# A nanobody against holo-[acyl-carrier-protein] synthase

The target is bacterial holo-[acyl-carrier-protein] synthase.

Target sequence: MPVVGVGTDVADVARFARLLERGGQRFLERWFRPTEVEWLNTKKARARHTAAQFAAKEAALKAVRVPDLGPVRWREIEITHGLHGSPGVVVHGSVRELADAAGVSDFHLALWHDDRVATATVVAVSEPARQLP

Starting nanobody, numbered sequentially along the chain: QVQLQESGGGLVQAGGSLRLSCTASGRTFEDLAFGWFRQAPGKEREFVATVLWDGDDTDYADSVKGRFTISRDNAKNTVYLQMNSLKPEDTAVYYCAATWGPGSKYPSSYWYWGQGTQVTVSS

In silico complex, binder last:
Amino acid sequence: MPVVGVGTDVADVARFARLLERGGQRFLERWFRPTEVEWLNTKKARARHTAAQFAAKEAALKAVRVPDLGPVRWREIEITHGLHGSPGVVVHGSVRELADAAGVSDFHLALWHDDRVATATVVAVSEPARQLP
Amino acid sequence: QVQLQESGGGLVQAGGSLRLSCTASGRTFEDLAFGWFRQAPGKEREFVATVLWDGDDTDYADSVKGRFTISRDNAKNTVYLQMNSLKPEDTAVYYCAATWGPGSKYPSSYWYWGQGTQVTVSS
């Protein structure tokens, strides 16, 4: 699977703790889809997971090599958790259109976080070239 | 596309004050978060302060807390850094930065950068 791009990002957990303390659910709903908000609300270490989710969204944008979207629709970059908890990236709306134009067919996401920092790395891949008759 | 222009740098005596301005042009100012960073010769760029779009959510590096104040005026598309009680170690090029996200102490969170303005604090 050819690599289209790689993105990485780092988020400050303490910053997100302060943002959540001030804005609560309104802050989450501004940046996250309902499914993401529900998942985050199940987490004891909510600030750490929120920081990781934001880092993943930023890493995904960097991986598709989008230089300037204008107001970024953060809810169009969904961080998913599979049946066994594997993190993934699904893009929607205008972000999906940009990913398609860049030739991206799939994303691979790696996350790490502790009480101070959260990091994310995203690899955007294309479909292998189709064999012709 | 957002373009940022800093102004207000200069030479000042230790204990003095300066106010830096960052004027943004281009797309919607009120949706951006802003930060100030600085870089002294031979050092890495370091975080100074950040402010969210509403002006009330701010954060500061420990080295400047109580001395520096970040603020924004959405009507003038301008972000300010008021620097009081300046010390020689505050000498640096100061950069304004902007992002569509909530900002952070990490430069990698910022999409747009100004050219920088020199601040020199003499003893």

All structures and effects on binding described here are computed predictions, which experiments would have to confirm.

## The target's loop and strand

The first design combines T58->E in CDR2 with W100->Q in CDR3 and is expected to leave affinity essentially unchanged. Binder T58 only grazes target R15, and its replacement finds no steady partner. W100 lies against G70 and P71 in a target loop and hydrogen-bonds to the G70 backbone, whereas glutamine bonds to target V72 and W74. Elsewhere, binder W111 gains contacts while Y112 loses target D68, so gains and losses may cancel. The starting nanobody remains the parent sequence, on which further substitutions are made.

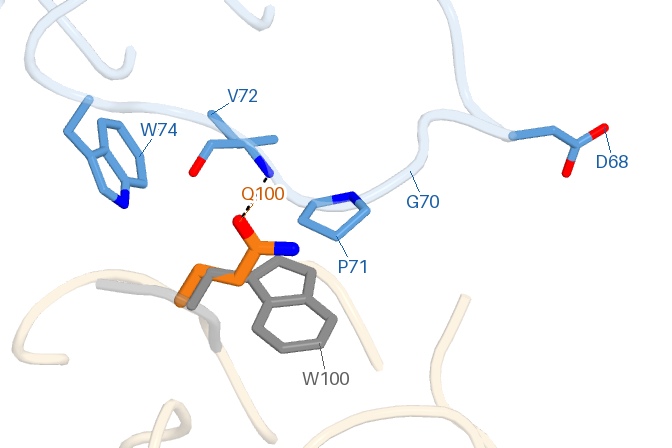
W100->Q beside target G70, P71, V72 and W74, with the old side chain gray, the new one orange and target residues blue. Dashes in these pictures mark polar contacts in a single prediction; the text goes by what most predictions agree on, which may be fewer bonds.

Pairing L52->I in CDR2 with Y106->E in CDR3 is expected to reduce affinity. In the parent sequence, L52 meets L19 on a target helix, and Y106 covers the target strand at V10, A11 and D12. The design has no reliable modelled pose, so its contacts are unknown. Glutamate would trade a broad ring for a negative charge near D12, although isoleucine's different branching could also matter.

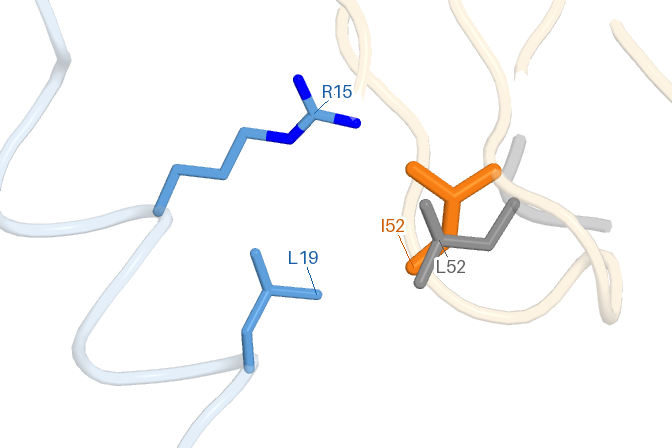
L52->I near target R15 and L19.

With D31->V, D59->H and Y112->R, affinity is expected to fall sharply. Binder D31 in CDR1 scarcely reaches target P71, but D59 in CDR2 forms a salt bridge with target R18, and Y112 in CDR3 hydrogen-bonds to target D68. No dependable pose emerges. Disturbing those two polar contacts is a plausible cause, and the design is set aside.

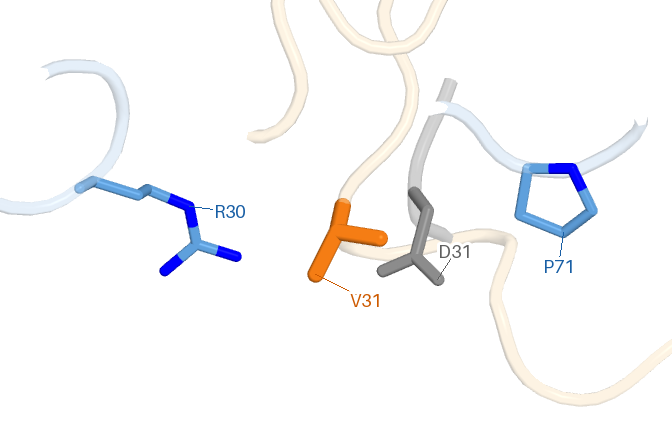
D31->V near target R30 and P71.

Two CDR3 substitutions, T99->Y and Y106->V, are together expected to reduce affinity. Binder T99 makes only marginal contact with target E58, and the new complex cannot be placed with confidence. Valine is hydrophobic but probably too short to cover target V10 through D12 as a ring does, while the added bulk at 99 may be a separate problem.

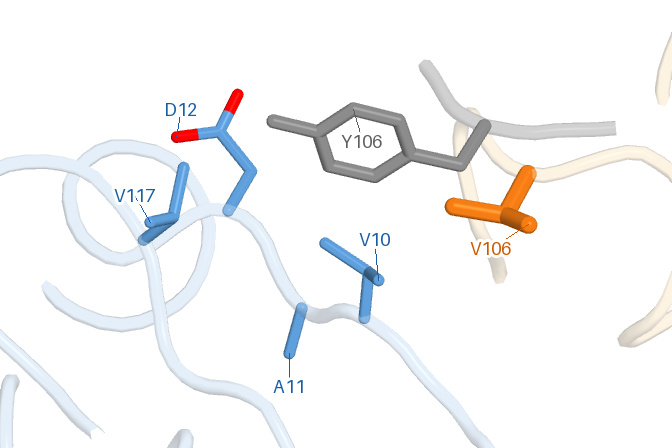
Y106->V beside target V10, A11, D12 and V117.

The next design carries R27->N in CDR1 and G101->Y in CDR3, and is expected to reduce affinity greatly. Binder R27 brushes target L69 and G70, while G101 sits just within reach of target W31 and W74. The resulting pose is uncertain. A glycine with few contacts can still matter, because it allows a loop to turn tightly and approach closely, and tyrosine may prevent either.

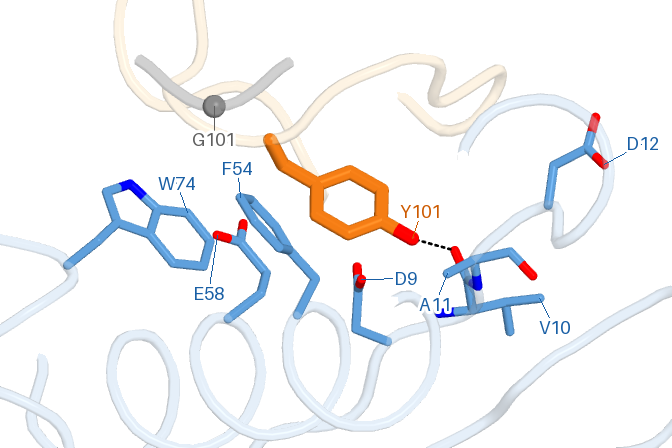
G101->Y among target residues including F54, E58 and W74.

Making W53->A in CDR2 along with Y106->F and S109->K in CDR3 is expected to enhance affinity. Alanine gives up most of the tryptophan's contact with target R30 and W31, while F106 preserves the packing on the strand, suggesting that the tyrosine hydroxyl is dispensable. Where serine hardly engages the target, K109 forms salt bridges with D9 and E58 and hydrogen-bonds to the V10 backbone. A long, positive side chain suits this acidic spot, though its contribution cannot be separated from the others. All three substitutions enter the parent sequence.

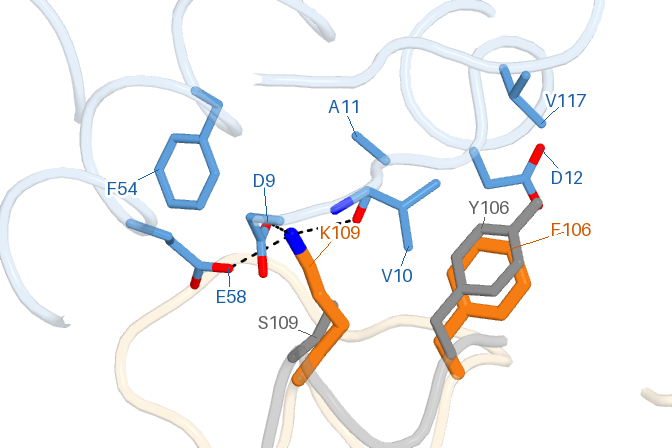
Y106->F and S109->K beside target D9, V10, A11, D12 and E58.

## CDR3 and the target's aromatic residues

A large reduction in affinity is expected from D57->Y, W100->L and K105->R together. In the updated parent sequence, D57 in CDR2 pairs with target R15 and R22, W100 spreads across target G70, P71, V72 and W74, and K105 in CDR3 just reaches target D12. The design yields no trustworthy pose. Tyrosine cannot keep the salt bridges, and leucine has no side-chain hydrogen-bond donor for the G70 backbone, so either could be responsible.

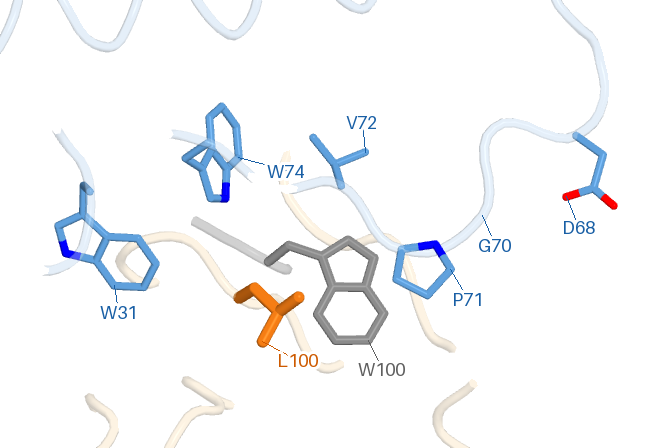
W100->L beside target G70, P71, V72 and W74.

For P102->T with S108->M, both in CDR3, affinity is expected to stay about the same. Binder P102 nestles among target F16, L19, W31 and F54, with its backbone bonded to R15. Threonine keeps all of this and adds target F27, while M108 rests on target V10 in place of serine's faint contact with K62. Extra contacts bring no clear predicted benefit here, and the parent sequence stands.

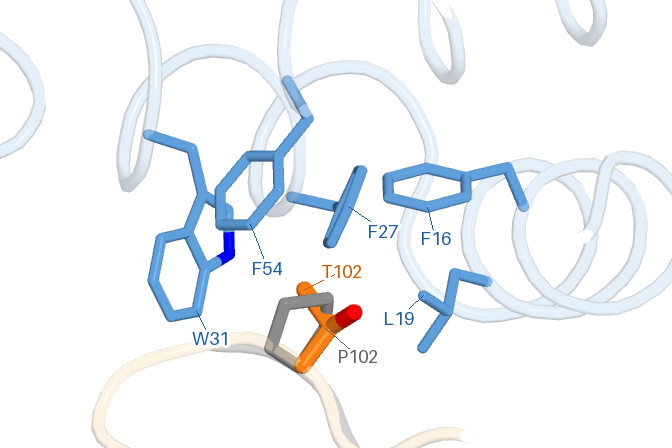
P102->T among target F16, L19, F27, W31 and F54.

Combining A53->W with G101->T is expected to reduce affinity substantially. The restored tryptophan again lies on target R30 and W31. T101 presses against target F54, E58 and W74 and hydrogen-bonds to E58, going well beyond glycine's light contacts. However, binder W100 loses its backbone bond to W74, and P102 trades target F16 for F27. This suggests that a side chain at 101 displaces its neighbours, though the return of W53 may also cost something.

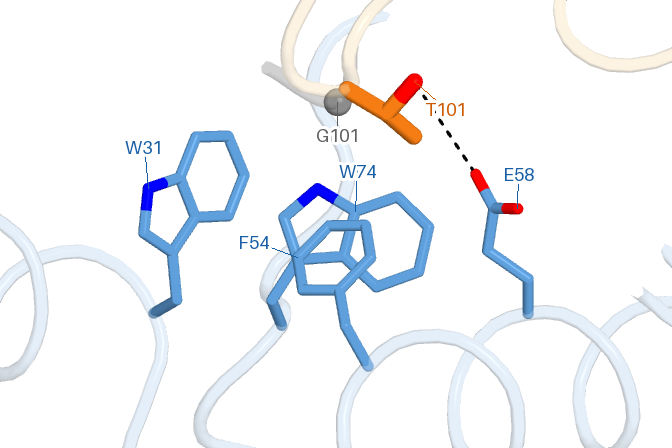
G101->T beside target W31, F54, E58 and W74.

D31->Y and G101->F make another design expected to reduce affinity greatly. Both put rings where the parent sequence makes little contact: binder 31 near target R30 and P71, and binder 101 near target W31, F54 and W74. No convincing pose is found. Aromatic neighbours might seem to invite phenylalanine, but there may be no room for it.

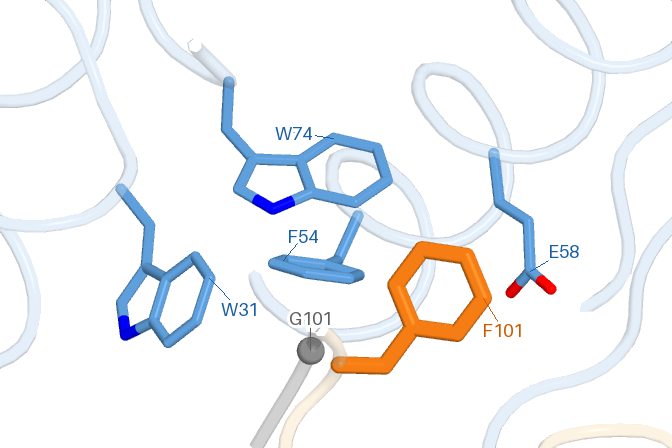
G101->F beside target W31, F54, E58 and W74.

When D59->E accompanies G101->D, a steep drop in affinity is expected. The longer E59 keeps the salt bridge to target R18 and adds one to R15, which looks favorable. D101, however, lies against target F54 and E58, bringing two negative charges together. Repulsion and crowding there are the likelier explanation.

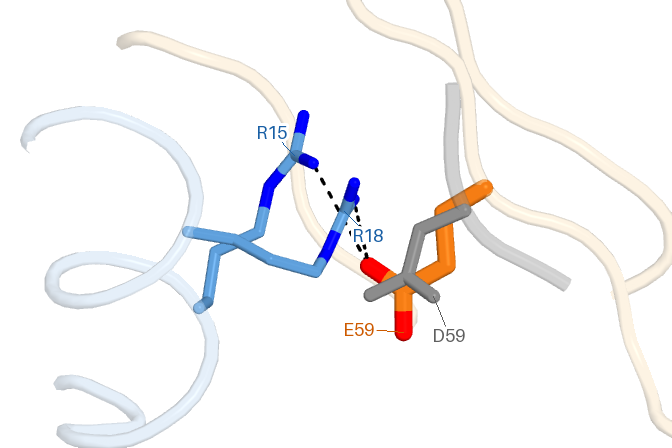
D59->E beside target R15 and R18.

The combination of D59->K, G101->F and Y112->E is expected to reduce affinity markedly. With no reliable pose, the reasons must be inferred from the parent sequence. Lysine puts a positive charge where aspartate pairs with target R18, glutamate puts a negative one where tyrosine bonds to target D68, and phenylalanine fills the glycine position. Any of these could contribute.

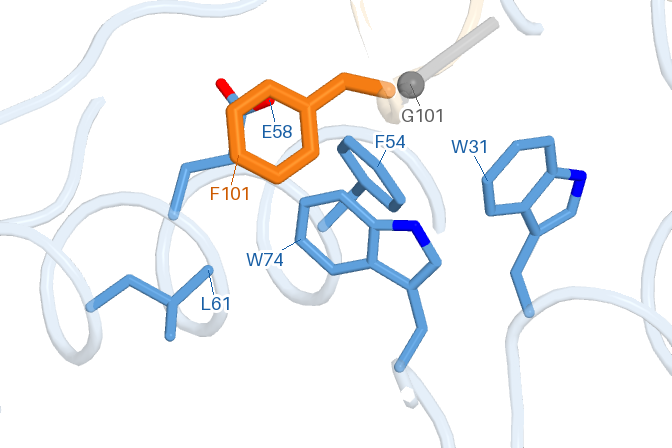
G101->F, laid onto the earlier design's pose, near target W31, F54, E58, L61 and W74.

## Around the arginine-bearing helices

Introducing D31->L with K105->Y is expected to enhance affinity greatly. Binder L31 settles against target P71, offering a nonpolar partner for a proline that aspartate hardly reaches. Y105 extends across target D12, A14 and R15, where lysine only skims D12, and its ring may suit the flat surface of the arginine. Binder Q1 loses a backbone bond to target D68, and D57 loses contact with target L19, but the new packing seems to outweigh this. Both substitutions join the parent sequence, with their individual shares unknown.

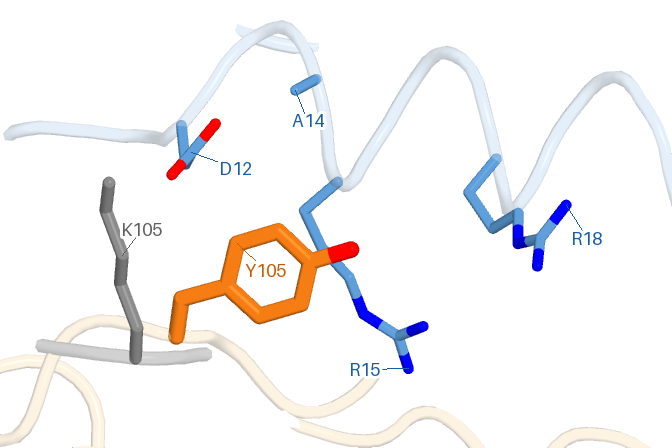
K105->Y beside target D12, A14, R15 and R18.

D57->W together with K109->R is expected to reduce affinity by a wide margin. In the parent sequence, D57 bridges to target R15 and R22, and K109 to target D9 and E58. The new pose is unresolved. Tryptophan removes the negative charge facing the arginines. Arginine at 109 keeps its charge, but its broader tip may not fit as lysine's does.

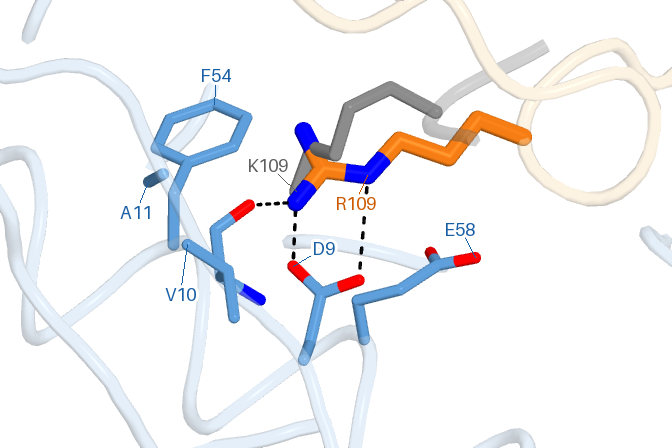
K109->R beside target D9, V10, A11, F54 and E58.

With A33->S in CDR1 and G55->D in CDR2, the design is expected to enhance affinity. Binder position 33 has no steady target contact before or after. D55, in contrast, forms a salt bridge to target R26 where glycine has no partner, and binder A53 now rests on target W31. Matching another arginine with an acid is the most direct explanation, although serine could help indirectly. Both substitutions are carried into the parent sequence.

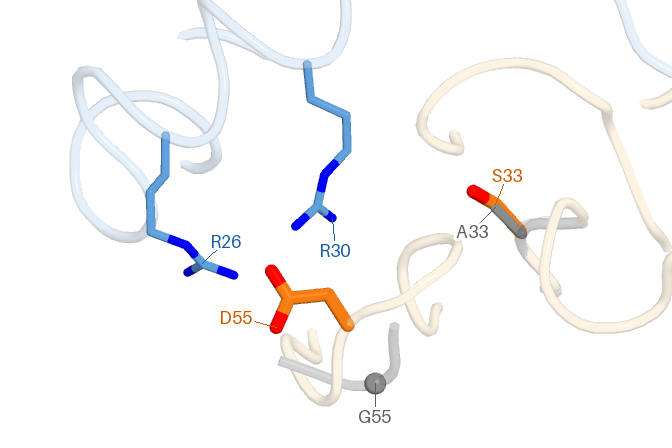
G55->D and A33->S with target R26 and R30, the old binder laid onto the new pose.

The conservative pair L31->I and Y105->F is expected to reduce affinity. I31 still meets target P71, and F105 still covers target D12, A14 and R15. Elsewhere, binder A53 loses contact with target W31, while D57 gains a salt bridge to R15. These contacts do not clearly explain the outcome, and neither substitution is kept.

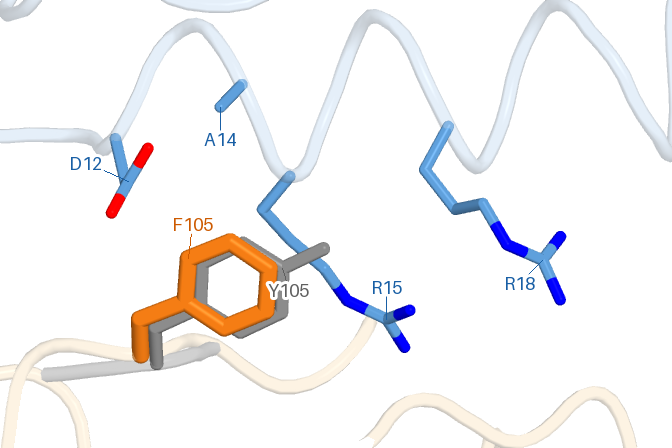
Y105->F beside target D12, A14, R15 and R18.

## The interface as a whole

The best design carries D31->L, A33->S, W53->A, G55->D, K105->Y, Y106->F and S109->K. It has a confidently modelled interface and is expected to enhance affinity greatly over the starting nanobody.

Its sequence is: QVQLQESGGGLVQAGGSLRLSCTASGRTFELLSFGWFRQAPGKEREFVATVLADDDDTDYADSVKGRFTISRDNAKNTVYLQMNSLKPEDTAVYYCAATWGPGSYFPSKYWYWGQGTQVTVSS

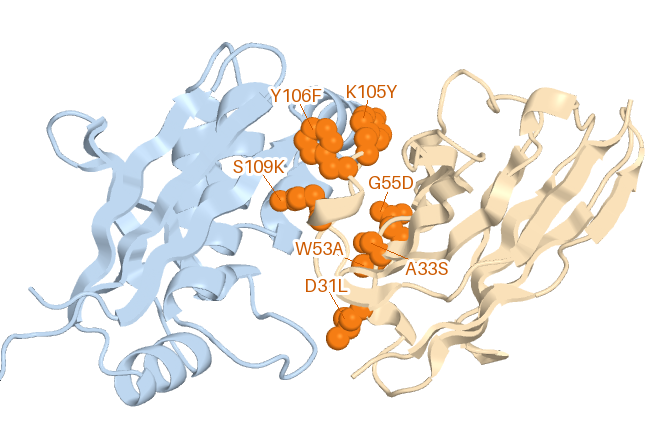
The final complex, with the target pale blue, the binder pale orange and side chains that differ from the start as orange spheres.

The predictions favor matching charge at two sites. Acidic binder residues at 55, 57 and 59 face target R15, R18, R22 and R26, while lysine at 109 joins target D9 and E58.

Shape appears to govern much of the remainder. The favored binder has tyrosine at 105 and phenylalanine at 106 over target V10 through R15, leucine at 31 against target P71, and a compact proline or threonine at 102 among the target's hydrophobic residues. Binder L52 and W111 add nonpolar packing, and alanine suffices at 53. Binder W100 and Y112 hold the target loop through packing and hydrogen bonds, although glutamine seems tolerated at 100.

Above all, the predictions favor keeping glycine at 101, since every design that replaces it fares much worse, albeit always alongside other substitutions. With the same caveat, they argue against removing the acids at 57 and 59, losing the ring at 106, placing a charge at 112, or assuming that a similar side chain at 31, 105 or 109 will serve equally well.